The starting design is a 125-residue nanobody that meets its target, a homohexamer-forming bacterial microcompartment protein, through its CDR3 loop. Every structure and change in binding reported here is predicted, not measured.

Target sequence: MGDALGLIETKGLVACIEAADAMCKAANVELIGYENVGSGLVTAMVKGDVGAVKAAVDSGVESAQRIGEVVTSLVIARPHNDINKIVSHYKIAD

Starting nanobody, numbered sequentially along the chain: QVQLVETGGGLVQAGGSLRLSCAASGRTSSISSMAWFRQAPGTEREFVALIKRDGGTKYADSVKGRFVISRDNDKNMAYLQMNSLKSEDTAIYYCGAQIVYVDADEVPEDYFDYWGQGTQVTVSS

Predicted starting complex, target first:
Amino acid sequence: MGDALGLIETKGLVACIEAADAMCKAANVELIGYENVGSGLVTAMVKGDVGAVKAAVDSGVESAQRIGEVVTSLVIARPHNDINKIVSHYKIAD
Amino acid sequence: QVQLVETGGGLVQAGGSLRLSCAASGRTSSISSMAWFRQAPGTEREFVALIKRDGGTKYADSVKGRFVISRDNDKNMAYLQMNSLKSEDTAIYYCGAQIVYVDADEVPEDYFDYWGQGTQVTVSS
């Protein structure tokens, strides 16, 4: 599994769940977490090879936009090693 | 869907300047970044410059200091001001667009979702 990071931030949880579901179905990525950042904003995060993450985030944005608002999206191809400290803080419990 | 159309190519003497334009149409509100790539005969398409919706820019080392990318979000236009042109800049220049921005050290063409048909720039001695 590669270490590229994909993020989709939506307005509202429903659009975020749709984004996350679409990301996981579109490519071989691991959903690593989500964060409610306040004011109704929710961010879903995936990791994997950069090609897979790009495909996943592309699909997630398209799907989420059909039912809600995507505020921003991003792929970080080679996150700095210290980014894992931030990402692990938001991991979904097993 | 997004359509991209490049204009402004042509023949110019070395040391001269050209300004390329890329007009985007269709679902342009979904575009996170626009970029210029170029392809000389017998080579792969190479990154030239990129501009994000927020105005952030990135340049290939070979053009830094000579080329300036800009955009007008209201008109859905991206521009490439090419100064101090060299014969090595001769190529077909392509405008590309990303829906989801990929933050990476290199900017390969595979990260772009839409492309124009290209415009020829020829720099003569």

The binder's Tyr101 and Asp103 pair backbone to backbone with the target's strand edge at Val75 and the following loop at Ala77. Binder residues Val100, Val102 and Tyr111 pack against the strand and neighbouring helix, while Asp105 and Asp113 form salt bridges with the target's Arg78 and Lys54, respectively. Each round mutates the binder of the reference, the best design so far.

## Round 1: Asp113

In the computational screen, Asp113Ile is predicted to weaken binding greatly, and no reliable pose emerges. The CDR3 aspartate lies near the like charge of the target's Asp58 but pairs with its Lys54. Isoleucine removes both interactions, probably leaving a greasy side chain between unpartnered charges.

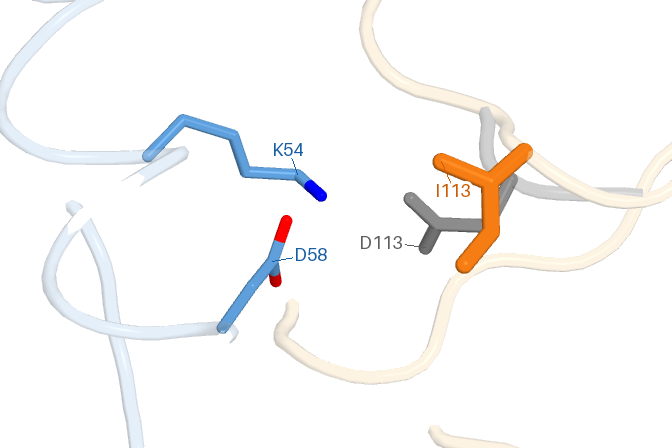
Asp113Ile overlaid on the earlier pose near Lys54 and Asp58, with the old side chain gray, the new one orange and target residues blue. These views use one predicted model apiece and draw its polar contacts as dashes; the text follows the consensus of the predictions, so the two can differ.

## Round 2: Val100, Tyr101, Tyr111

For Val100Ile, Tyr101Asn and Tyr111Lys, the prediction is much worse, with no dependable placement. The original CDR3 residues cover hydrophobic target surface, including Val57, Leu74 and Val50. Replacing the aromatic rings with polar groups plausibly spoils this packing, though no mutation is isolated.

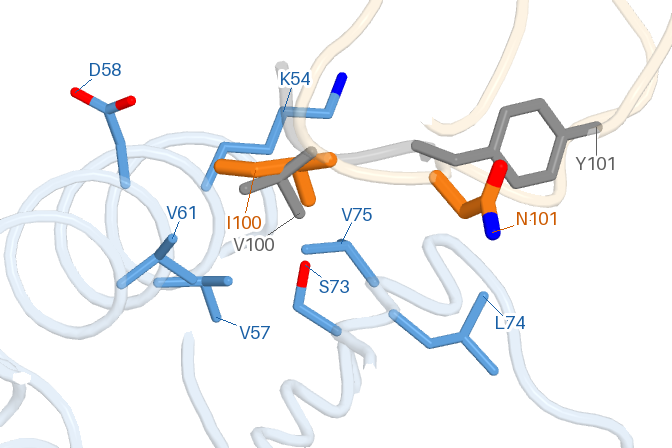
Val100Ile and Tyr101Asn near the target's Val57, Asp58, Leu74 and Val75.

## Round 3: Asp105, Tyr111, Asp113

Asp105Ser, Tyr111Phe and Asp113Gln together sharply weaken predicted binding and leave the pose uncertain. Phenylalanine keeps a ring for the target's Val50, but the acids serving its Arg78 and Lys54 disappear together, which may be the greater cost.

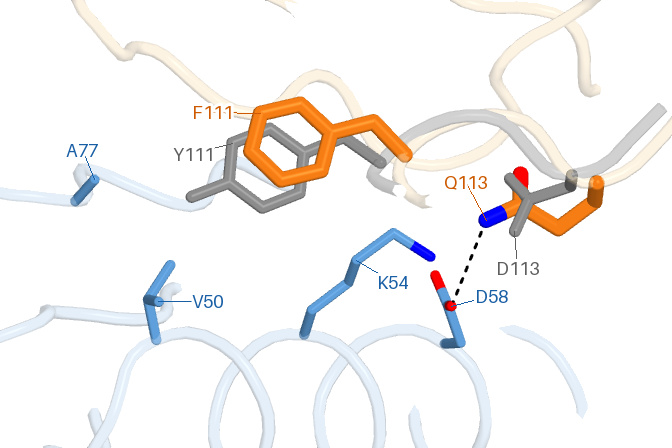
Asp113Gln and Tyr111Phe near the target's Val50, Lys54 and Asp58.

## Round 4: Ser30, Val100, Tyr111

With Ser30Ile, Val100Thr and Tyr111Trp, binding is expected to increase, and this variant becomes the reference. In CDR1, Ile30 packs against the target's Glu62, where serine made no lasting contact. Thr100 retains valine's branched shape and its packing on Val57, Ser73 and Leu74, while adding hydrogen bonds to Asp58. Trp111 extends from Val50 to Lys54, which its backbone also hydrogen-bonds.

Elsewhere, the binder's Ile99 settles against Asp58, and its Arg27 bonds to the Glu62 backbone, albeit near the like charge of Arg66. The gain cannot be divided among the mutations.

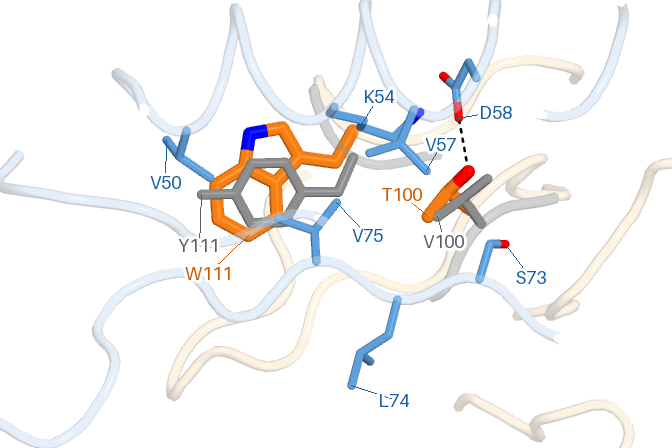
Val100Thr and Tyr111Trp among the target's Val50, Lys54, Val57, Asp58 and Leu74.

## Round 5: Ile99, Thr100, Ala104

Ile99His, Thr100Tyr and Ala104Trp amount to a large predicted setback, without a credible pose. Each adds a ring to CDR3, where Ile99 and Thr100 already lie against the target's Asp58 and Ala104 grazes its Ala77. Crowding is a likely cause, particularly at the enclosed position 100.

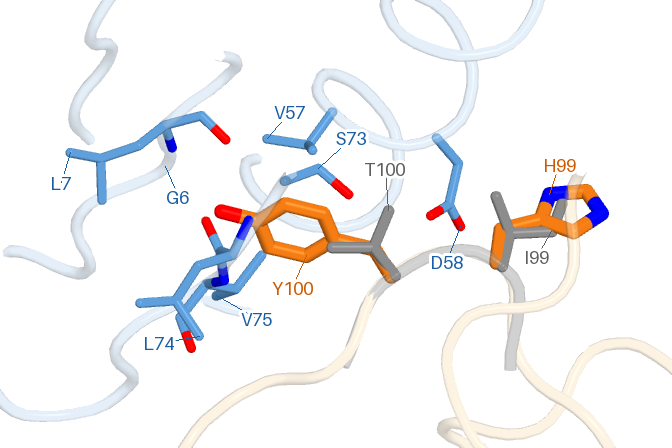
Thr100Tyr and Ile99His overlaid on the earlier pose near the target's Val57, Asp58 and Leu74.

## Round 6: Tyr101

Following Tyr101Gln, the binder is predicted to bind far more weakly and cannot be placed with confidence. Glutamine could in principle keep the backbone pairing with the target's Val75, so the loss probably reflects the missing ring against Leu74.

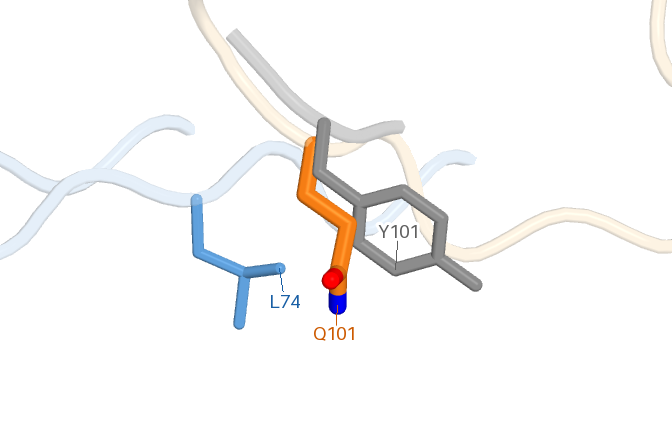
Tyr101Gln beside the target's Leu74.

## Round 7: Thr100

The screen predicts that Thr100Asp greatly weakens binding, and it yields no trustworthy pose. Threonine hydrogen-bonds to the target's Asp58 while packing on Val57 and Leu74. A carboxylate would presumably repel the acid and be costly to bury against the hydrophobic pair.

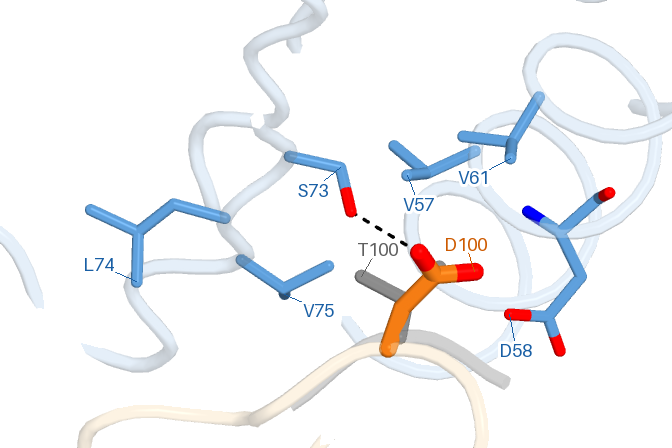
Thr100Asp near the target's Val57, Asp58, Ser73 and Leu74.

## Round 8: Gln98

For Gln98Glu, the computed verdict is better, making it the new reference. Glutamine only brushes the target's Lys54, whereas glutamate forms a salt bridge with it, and the binder's Asp113 gives up its own. Thr100 also gains hydrogen bonds to the target's Lys54 and Ser73. Position 98 thus appears to be a better place for the lysine's partner.

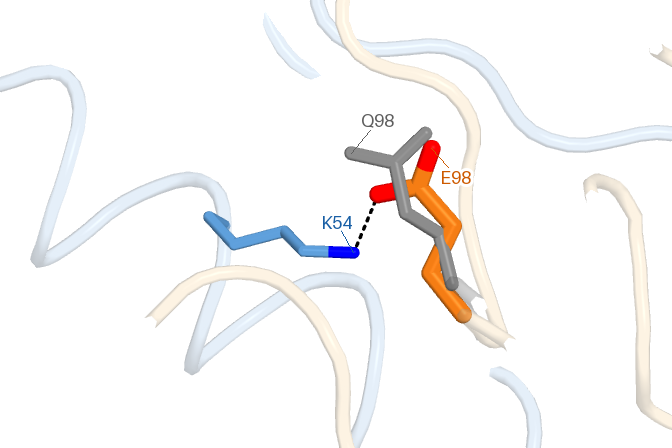
Gln98Glu beside the target's Lys54.

## Round 9: Arg27, Ile30, Ile99

Arg27Ile, Ile30Phe and Ile99Tyr severely weaken modelled binding, leaving no convincing pose. In the reference, these residues line the target helix: Arg27 hydrogen-bonds to Glu62 and Gln65, Ile30 packs on both, and Ile99 covers Asp58, Val61 and Glu62. Lost hydrogen bonds and oversized rings could each contribute.

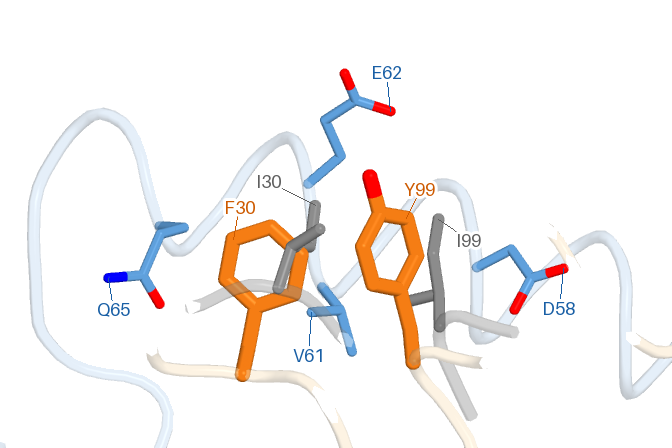
Ile99Tyr and Ile30Phe near the target's Asp58, Val61, Glu62 and Gln65.

## Round 10: Ser29, Asp103, Tyr114

Once Ser29Asn, Asp103Leu and Tyr114His are introduced, binding is expected to decrease. Asn29 loses serine's backbone hydrogen bond to the target's Gln65, and His114 loses tyrosine's faint contact with Glu62. Leu103 preserves the backbone pairing and adds packing on the target's Ile76, but the combination still falls short.

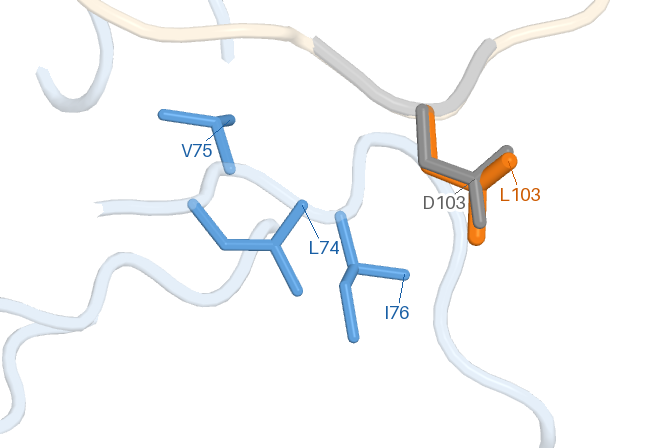
Asp103Leu near the target's Leu74, Val75 and Ile76.

## Round 11: Glu109

Glu109Ala is, in sum, predicted to be roughly neutral, and the reference is retained. Neither side chain at this CDR3 position makes sustained contact with the target, which is consistent with the charge being dispensable.

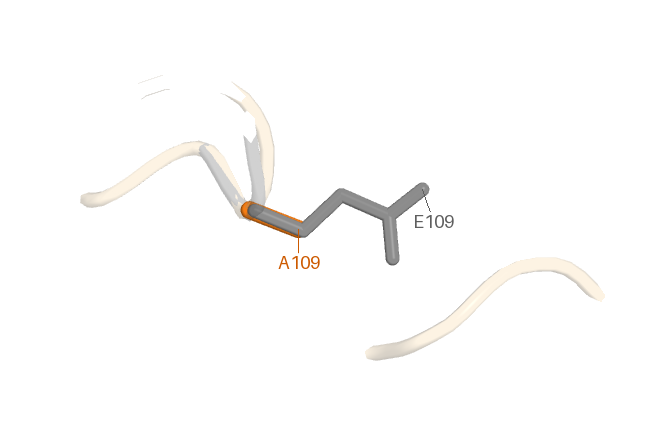
Glu109Ala, with no target residue close enough to be drawn.

## Round 12: Ala104, Asp110, Asp113

After Ala104Ser, Asp110Glu and Asp113Gln, the binder is predicted to bind more strongly, and all three are carried forward. Position 104 still just grazes the target's Ala77, and position 110 stays out of contact. Gln113, however, exchanges repulsion from the target's Asp58 for a hydrogen bond, the likeliest source of the gain, though it is not tested alone. The same mutation was part of the setback in round 3, but the binder's Glu98 now serves Lys54, which may free position 113 to be neutral.

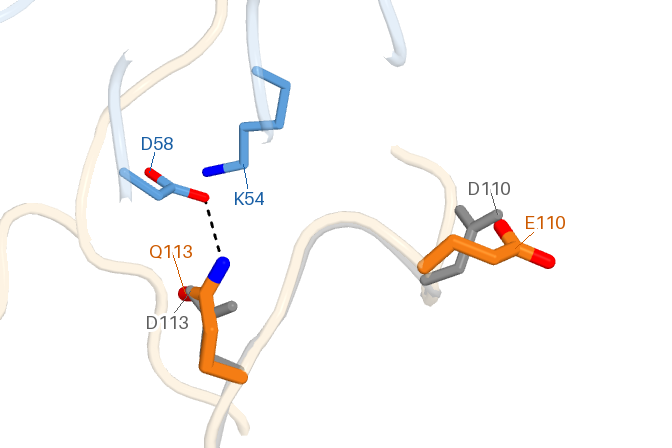
Asp113Gln and Asp110Glu, with the target's Lys54 and Asp58.

## Round 13: Ile30, Ser104, Asp105

In the screen, Ile30Tyr, Ser104Leu and Asp105Ser are predicted to weaken binding substantially. Tyr30 keeps contact with the target's Gln65 but not Glu62, Leu104 packs on Ala77, and Ser105 loses an already faint contact with Arg78. Despite some new contacts elsewhere, the binder's Arg27 releases Gln65, and Tyr101 loses its hold on Leu74 and Val75. This loosening at the strand edge may matter most.

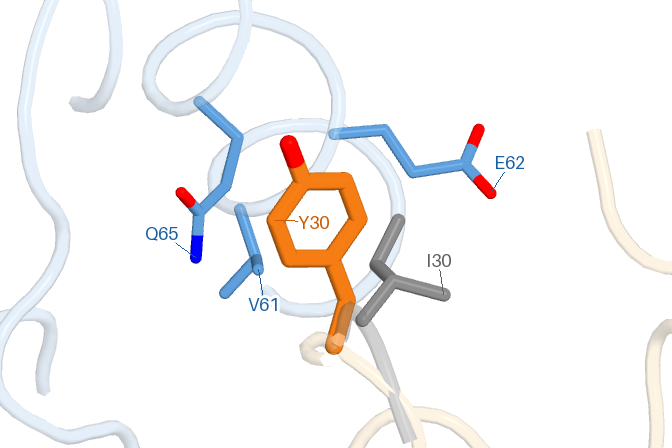
Ile30Tyr near the target's Val61, Glu62 and Gln65.

## Round 14: Asp103

In a word, the prediction for Asp103Gly is worse. Backbone pairing with the target's Val75 and Ala77 persists, so the contacts do not explain the decline. Glycine's flexibility may make this stretch of CDR3 costlier to order.

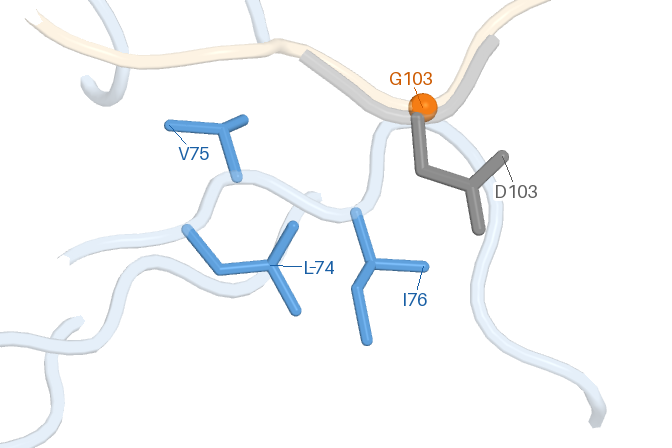
Asp103Gly near the target's Leu74, Val75 and Ile76.

## Round 15: Arg27, Ile30, Val102

Arg27Gly, Ile30Phe and Val102Ile markedly weaken predicted binding, and the pose is unresolved. Glycine removes the side chain that bonds to the target's Gln65, phenylalanine adds bulk by Glu62, and isoleucine enlarges a residue packed against Lys54 and Val75. Their effects cannot be separated, although every variant with an aromatic residue at position 30 has fared poorly.

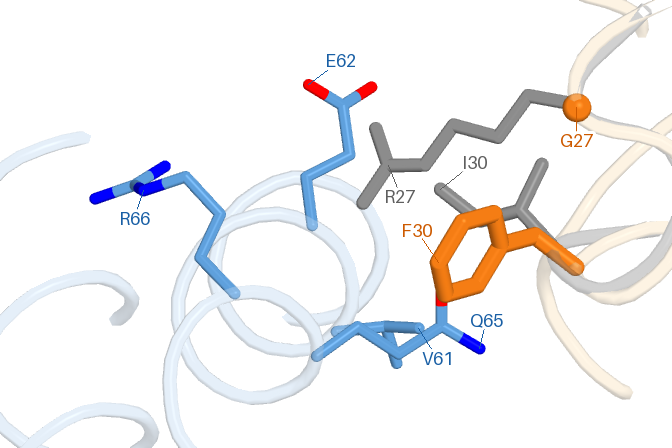
Ile30Phe and Arg27Gly overlaid on the earlier pose near the target's Glu62, Gln65 and Arg66.

## Round 16: Tyr101

With Tyr101Leu, binding is expected to fall far below the reference. Leucine keeps the packing on the target's Leu74 and the pairing with Val75, and only the binder's Arg27 loses a hydrogen bond, to Gln65. These contacts hardly account for so large a drop, but together with round 6 the result suggests that tyrosine's shape matters beyond its hydrophobicity.

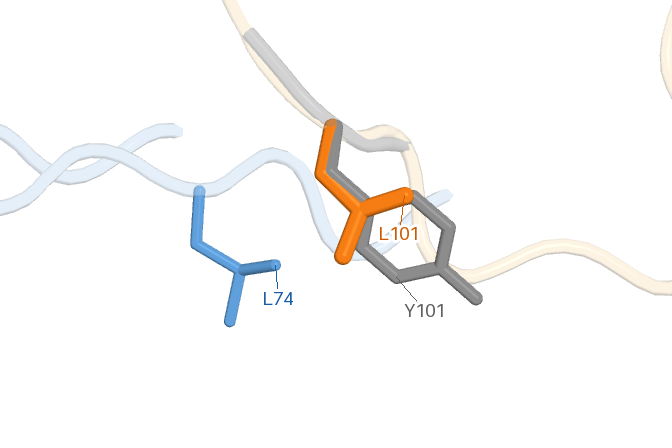
Tyr101Leu beside the target's Leu74.

## What the predictions favor

The best design comes from round 12 and carries Ser30Ile, Gln98Glu, Val100Thr, Ala104Ser, Asp110Glu, Tyr111Trp and Asp113Gln. Its interface is modelled with confidence, and its predicted binding is far stronger than that of the start.

Final sequence: QVQLVETGGGLVQAGGSLRLSCAASGRTSIISSMAWFRQAPGTEREFVALIKRDGGTKYADSVKGRFVISRDNDKNMAYLQMNSLKSEDTAIYYCGAEITYVDSDEVPEEWFQYWGQGTQVTVSS

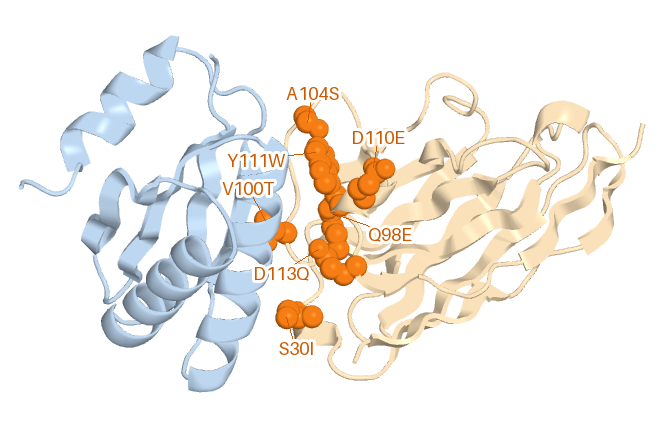
The final complex, with the target pale blue, the binder pale orange and side chains that differ from the start as orange spheres.

The predictions favor a CDR3 that pairs its backbone with the target's Val75 and Ala77, with tyrosine at binder position 101 against Leu74 and valine retained at 102. Position 100 suits a small, branched, uncharged residue such as threonine, which can both pack and hydrogen-bond to the target's Asp58. The target's Lys54 is best served by an acid at binder position 98, after which a neutral amide at 113 can face Asp58. Tryptophan at 111 covers the target's Val50 and Lys54, while isoleucines at 30 and 99 and arginine at 27 follow the helix toward Gln65, though their individual contributions are untested.

The predictions disfavor replacing Tyr101, placing an acid at 100 or glycine at 103, and leaving the target's Lys54 without a charged partner. Rings at binder positions 30, 99 and 100 also appear best avoided, although they were tried only alongside other mutations.